Nanobody substitutions against ribonuclease P protein component 1

The binder, a nanobody, covers a patch of strand, loop and a little helix on ribonuclease P protein component 1 from a TACK group archaeon. Acidic side chains lie there beside small polar and hydrophobic ones. All structures here are computed, and every change in binding reflects how a prediction rates the variant's interface, with nothing measured.

Target sequence, possibly one domain of the protein: MSKQELLAVSEMIGLHTKIVESTNEEIITKNGIIIDETKSMFTLKTEAGDKKFPKENSKWEFDFKNEKIILDGNQIAKKPQDRWRIKI

Starting nanobody: QVQLVESGGGSVQAGGSLRLSCAASGSTFSFNLMGWYRQAPGKQRELVAAILRSGNTNYADFVKGRFTISRDNAKNTVYLQMNSLKPEDTAVYYCKALYYDYSDIDNIDRYWGQGTQVTVSS

The predicted pose of the binder on its target:
């Protein structure tokens, strides 16, 4: 299982992530520790407080197992318990 | 130097269609994000539509399915097909593009076109 595939099925609360692409340019570079996750949203603890961001239409960079791994938010827009079925 | 050049603006009666184009010159790279903004007299500039290199799109709520954004990555060109035009769509339409490398994401290059006038008569 690749690190990308492993990340996609892993618990993401507690991971640091950064938005590296988005159709909403205002959120590019937003980053923080994931403190909550729903099907469609991540809640990040940011320097400016807790912020919710849609998973979709953004690309998310994670620090995972000493690598930077980018996931497409459209592919991970599932409830946390259902992500083990994601095909990358 | 990178320049964005809009074309396709003009005057049309309500219900008509226009197709805007924005071609980039002076660039050998593909833009991360391209999009269209508009500014009507007395109003702030607002997003109309945006499209990523991958083809993912976003539209402002007022578009309501009337406009379609697309891009040709090989030509560094973005398009806006505008159908069912209303007098409220009268504005200057601006092309915007973002370029950056993920490893240097704090240094986003932002480019604007000079704008093209769209006028919709009742």

Numbering is sequential along each chain, with no antibody scheme. At the start, the binder's Tyr37, Lys96, Leu98 and Arg110 gather around target Glu25, while its CDR2 loop lies against target Ser22 and Thr23. Its CDR3 loop covers target Val20, Glu21, Ile28, Thr29 and Ile70. Each trial makes one substitution in the template, the best design up to that point, and is compared with it.

1. Q: Does Ile108→Val favour binding or disfavour it? A: It disfavours it, by prediction. The binder's Ile108, in CDR3, only grazes target Ile28, yet with valine, one carbon smaller, the nanobody can no longer be placed with confidence. So slight a contact does not explain the loss; the isoleucine may help hold CDR3 in shape. The starting design remains the template.

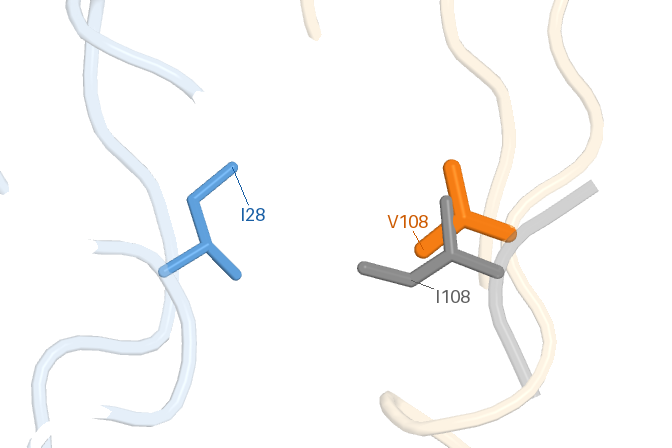
Ile108→Val near target Ile28, with the old side chain in gray, the new one in orange and target residues in blue. Each close-up shows one of several predicted models, with close polar atoms joined by dashes; the discussion ignores those that don't recur across predictions.

2. Q: Is Ala50→Val likely to make the binder stickier toward the target? A: No, predicted binding is about unchanged. Alanine at this CDR2 position hardly reaches target Thr23, whereas the bulkier valine rests against it. Meanwhile the binder's framework Tyr37 loses its hydrogen bond to target Glu25, so gain and loss may cancel. The template keeps alanine.

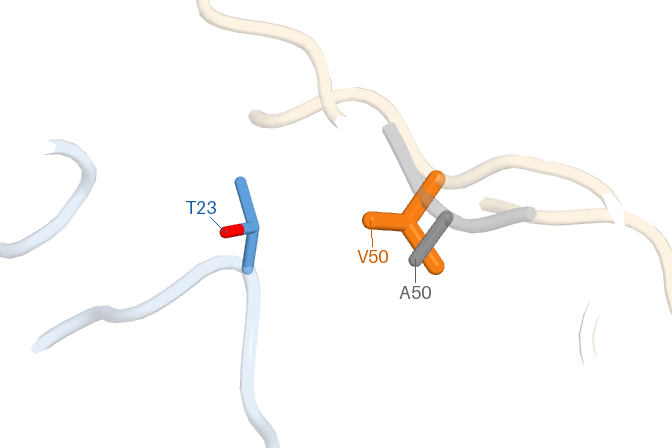
Ala50→Val beside target Thr23.

3. Q: Would the Ile108→Asn variant bind the target less well than the template? A: Yes, it is predicted to bind far less well. A polar amide replaces the hydrocarbon that brushes target Ile28, and no reliable pose emerges. The drop is larger than with valine, suggesting that this CDR3 position needs hydrophobic character as well as size. Ile108 stays.

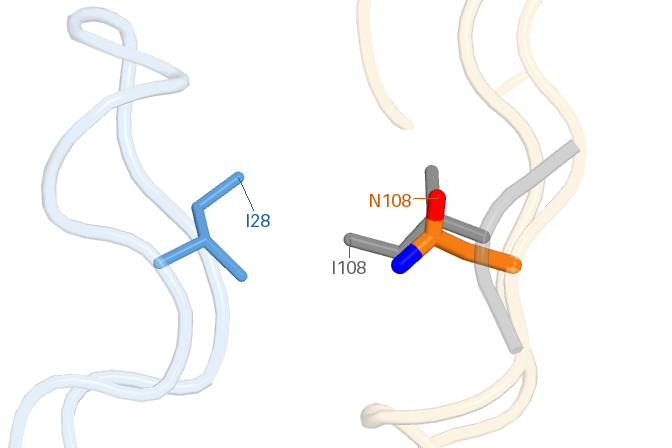
Ile108→Asn near target Ile28.

4. Q: Is Ile108→Ser likely to be harmful to binding? A: Yes, it is expected to be very harmful. Serine is both small and polar, and again the binder's placement becomes uncertain. All three replacements fit the idea that Ile108 supports the loop through hydrophobic packing, although its faint contact with target Ile28 cannot establish that. The template is unchanged.

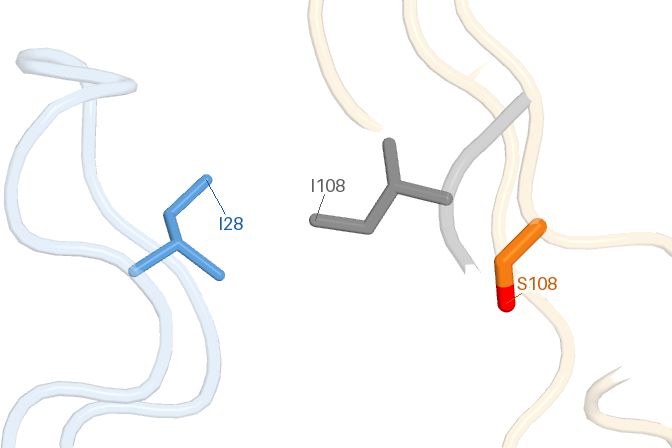
Ile108→Ser near target Ile28, with the variant laid onto the earlier design's pose.

5. Q: How would Asn58→Arg change the interaction with the target? A: It would strengthen it, according to the prediction. The binder's Asn58, in CDR2, lies against target Thr23 alone. Arginine keeps that contact and extends to target Asn24. No salt bridge appears at this position, so the benefit plausibly comes from a longer side chain covering more of this polar loop. Arg58 enters the template.

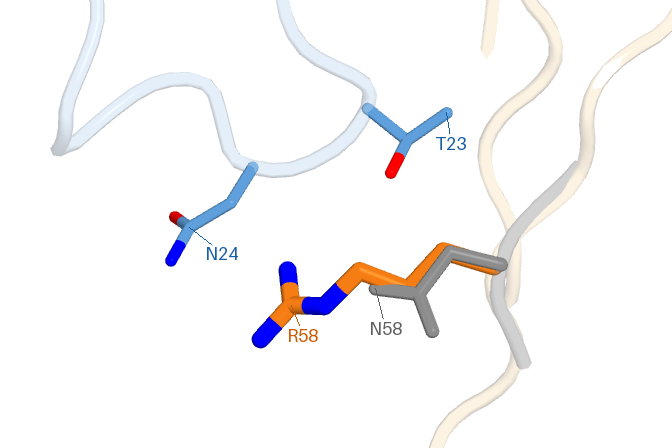
Asn58→Arg with target Thr23 and Asn24.

6. Q: Is the Leu52→Phe variant a stronger predicted binder than the template? A: No, it is much weaker. The template's Leu52, in CDR2, sits against target Glu21, Ser22 and Thr23. With phenylalanine the complex has no dependable arrangement, so there are no new contacts to read. A broad, rigid ring may simply not fit the space that leucine occupies. Leucine is retained.

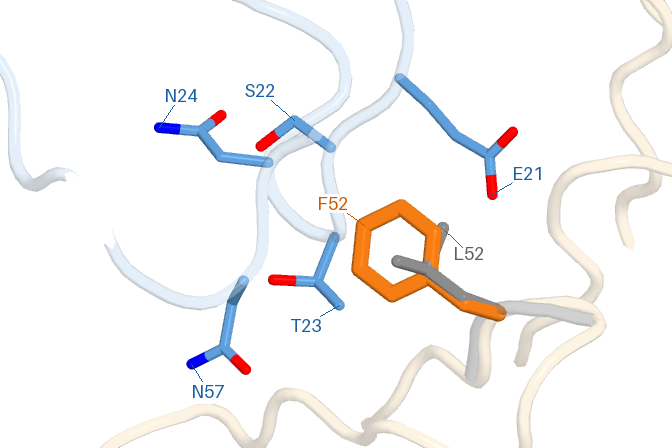
Leu52→Phe with target Glu21, Ser22, Thr23, Asn24 and Asn57, the variant laid onto the earlier design's pose.

7. Q: Does Ala50→Asn favour binding or disfavour it? A: The prediction is that it favours it. Where alanine scarcely meets target Thr23, asparagine presses against it and hydrogen-bonds to its backbone. The binder's Arg58 also gains a bond to that backbone, and its Asn56 gains one to target Asp72. Since valine added packing without benefit, the hydrogen bonds probably make the difference. Asn50 is carried forward alongside Arg58.

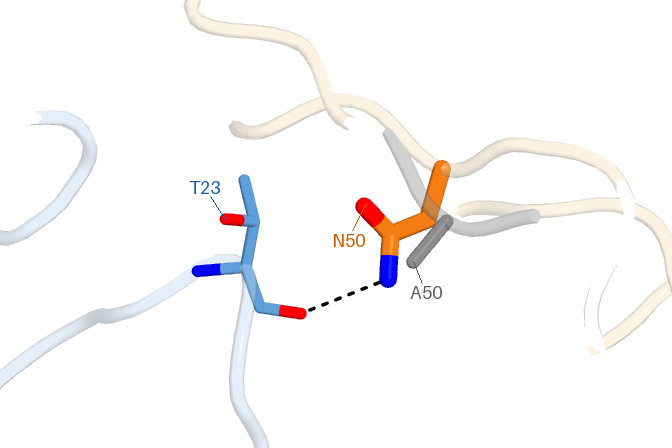
Ala50→Asn beside target Thr23.

8. Q: Is Asn32→Arg likely to make the binder stickier toward the target? A: No, it is likely to bind about as before. In CDR1, asparagine's hydrogen bond to target Glu21 gives way to packing and a salt bridge from arginine, and the binder's Arg58 gains a hydrogen bond to target Asn24. However, the binder's Arg53 loses its own salt bridge to Glu21, and its Leu33 and Tyr37 lose their contacts with target Glu25. One arginine seems merely to take over from another. The template keeps Asn32.

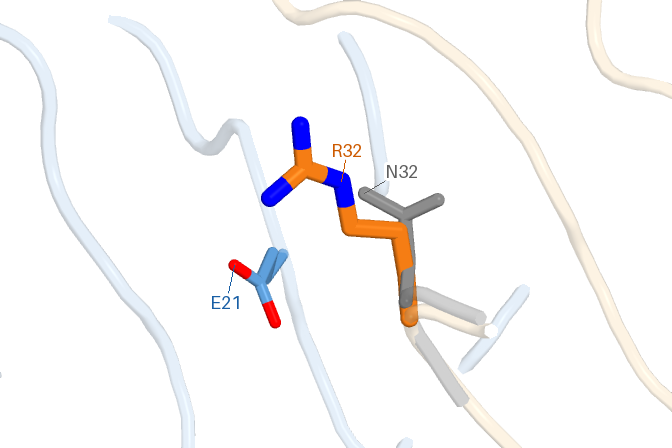
Asn32→Arg beside target Glu21.

9. Q: Would the Asn50→Gly variant bind the target less well than the template? A: Yes, its computed binding is weaker. Glycine has no side chain to supply asparagine's packing or hydrogen bond at target Thr23, and makes no lasting contact. The binder's Arg58 also loses its bond to the Thr23 backbone. At target Glu21, the binder's Asn32 trades its hydrogen bond for simple packing, and its Arg53 loses the salt bridge. Asn50 appears to steady a wider polar network, and it stays.

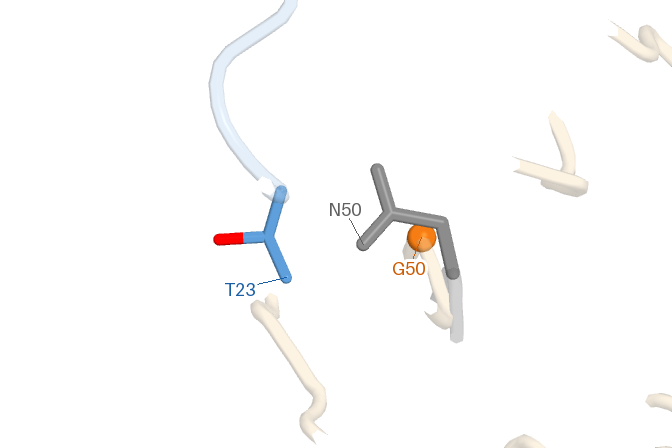
Asn50→Gly beside target Thr23.

10. Q: Is Leu52→Met likely to be harmful to binding? A: No, it is predicted to be beneficial. Methionine preserves leucine's contacts with target Glu21, Ser22 and Thr23, and adds target Asn57, Ser58 and Lys59. Being long, unbranched and flexible, it can presumably thread between these two stretches of the target in a way that phenylalanine cannot. Met52 joins Asn50 and Arg58 in the template.

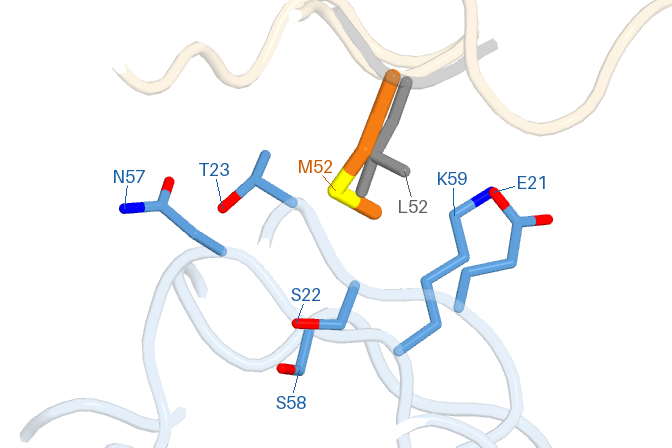
Leu52→Met among target Glu21, Ser22, Thr23, Asn57, Ser58 and Lys59.

11. Q: How would Ser54→Gln change the interaction with the target? A: It likely wouldn't change it. This CDR2 serine just skims target Lys59 and Asp72, while the longer glutamine leans on Lys59. Elsewhere, the binder's Asn56 and Arg58 gain hydrogen bonds to target Asn57 and Asn24 respectively. At target Glu25, the binder's Arg110 gains a salt bridge and its Leu33 loses contact. The contacts do not explain why these additions bring no predicted gain. Ser54 remains.

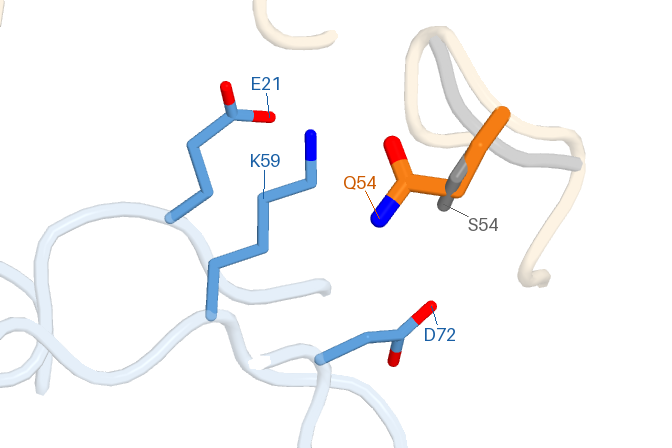
Ser54→Gln with target Glu21, Lys59 and Asp72.

12. Q: Is the Leu33→Phe variant a stronger predicted binder than the template? A: No, it is weaker by a wide margin. The binder's Leu33, in CDR1, nestles against target Glu25, but phenylalanine makes only glancing contact with Glu25 and target Ser22. The binder's Asn32 loses its hydrogen bond to target Glu21, and its Met52 comes away from target Asn57 and Ser58. A larger residue making less contact suggests that the ring props the surfaces apart. The template keeps Leu33.

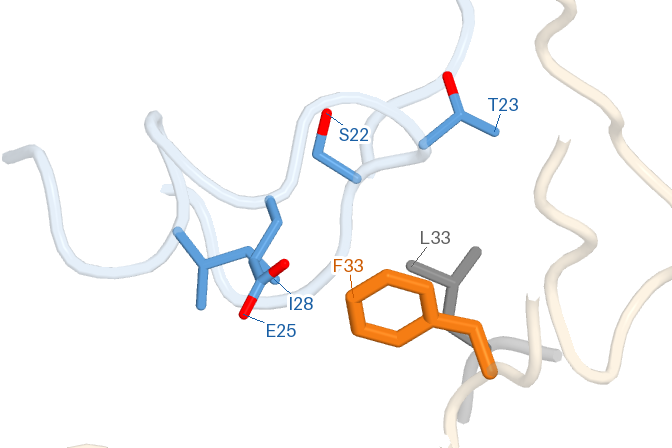
Leu33→Phe with target Ser22, Thr23, Glu25 and Ile28.

13. Q: Does Ile105→Glu favour binding or disfavour it? A: It strongly disfavours it in the prediction. The binder's Ile105, in CDR3, covers target Val20, Ile28 and Thr29, a largely hydrophobic patch. Glutamate keeps only Val20 of these and forms a salt bridge with target Lys18, while the binder's Leu33 picks up target Thr23. Surface salt bridges compete with water, and this one probably cannot repay the lost packing or the cost of a charge beside nonpolar groups. Ile105 is kept.

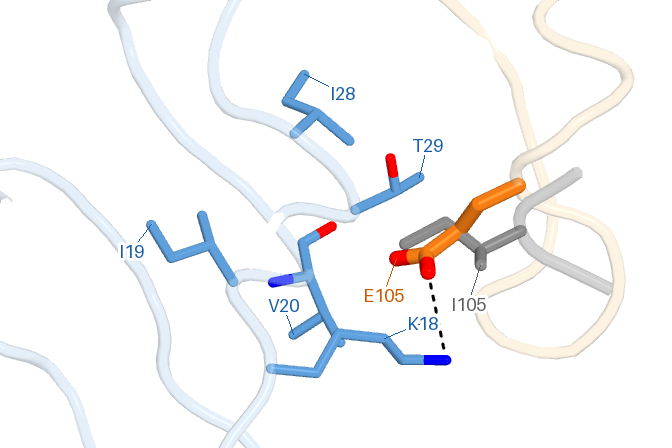
Ile105→Glu with target Lys18, Ile19, Val20, Ile28 and Thr29.

14. Q: Is Tyr102→Phe likely to make the binder stickier toward the target? A: No, it is likely to be less sticky. Both rings at this CDR3 position lie against target Val20, Glu21 and Ile70, but phenylalanine lacks the hydroxyl that hydrogen-bonds to Glu21. With the packing preserved, that bond is the probable source of tyrosine's predicted advantage. The template retains Tyr102.

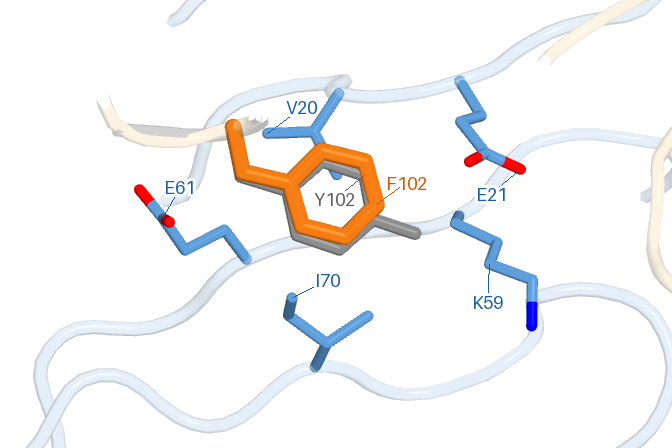
Tyr102→Phe with target Val20, Glu21, Lys59, Glu61 and Ile70.

15. Q: Would the Asn56→Ser variant bind the target less well than the template? A: No, it is expected to bind better. In the current template, this CDR2 asparagine rests on target Asn57. Serine holds that contact and adds a hydrogen bond to target Asn74, in a helix. The shorter side chain may put its polar group at a better distance or angle for bonding. Ser56 is added to the template.

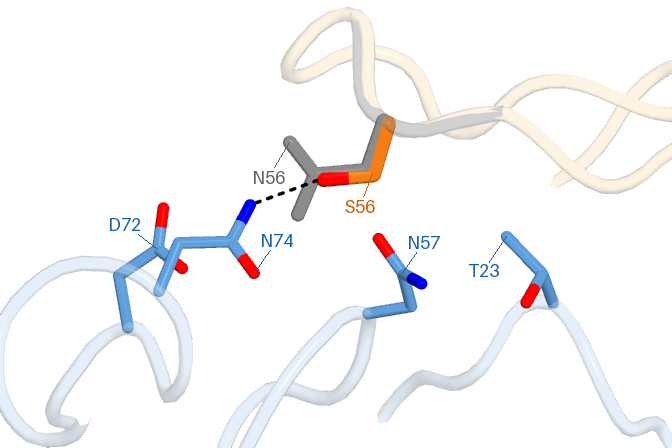
Asn56→Ser with target Thr23, Asn57, Asp72 and Asn74.

16. Q: Is Met52→Ser likely to be harmful to binding? A: Yes, the prediction says so. In this template, the binder's Met52 spans target Glu21, Ser22, Thr23, Asn57 and Ser58, whereas serine only just reaches Glu21 and Thr23. The binder's Arg58 also loses its hydrogen bond to the Thr23 backbone. Serine seems to leave too much of this space empty, just as phenylalanine seems to crowd it. Met52 stays.

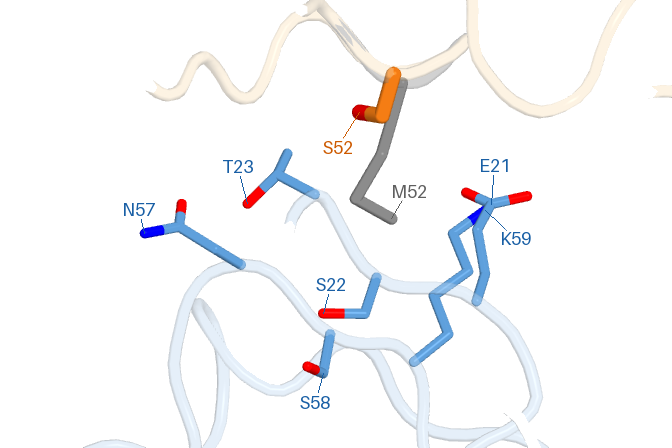
Met52→Ser with target Glu21, Ser22, Thr23, Asn57, Ser58 and Lys59.

The best design overall carries Ala50→Asn, Leu52→Met, Asn56→Ser and Asn58→Arg, all in CDR2. It is predicted to bind far better than the starting nanobody, though the modelled interface is only moderately confident.

Final sequence: QVQLVESGGGSVQAGGSLRLSCAASGSTFSFNLMGWYRQAPGKQRELVANIMRSGSTRYADFVKGRFTISRDNAKNTVYLQMNSLKPEDTAVYYCKALYYDYSDIDNIDRYWGQGTQVTVSS

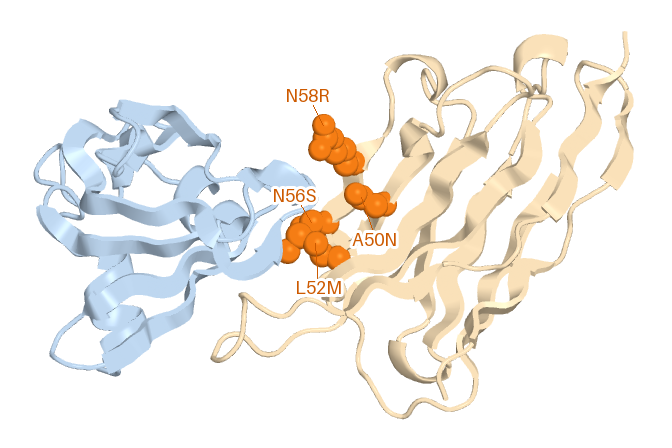
The whole final complex, with the target in pale blue, the binder in pale orange and the side chains that differ from the start as orange spheres.

What does this target want from a binder? Along the target's Thr23 and Asn24 loop, the predictions favour polar side chains that both pack and hydrogen-bond, supplied by the binder's Asn50 and Arg58. They favour a long, flexible methionine at binder position 52, bridging from target Glu21, Ser22 and Thr23 to target Asn57 and Ser58, and a small serine at binder position 56 to bond with target Asn74.

The target's two glutamates gather several partners each. Glu21 takes hydrogen bonds from the binder's Asn32 and Tyr102 and a salt bridge from its Arg53. Glu25 is held by the binder's Tyr37 and Lys96 and flanked by its Leu33 and Leu98. In CDR3, the predictions favour hydrophobic Ile105 over target Val20, Ile28 and Thr29, and isoleucine at 108 despite its minimal contact, while the binder's Tyr100 bonds to the Val20 backbone.

In the binder, they argue against phenylalanine at 33 or 52, very small residues at 50 or 52, glutamate at 105, smaller or polar residues at 108, and removal of the Tyr102 hydroxyl. New salt bridges bring no predicted gain in these trials, so an added contact is best judged together with whatever it displaces.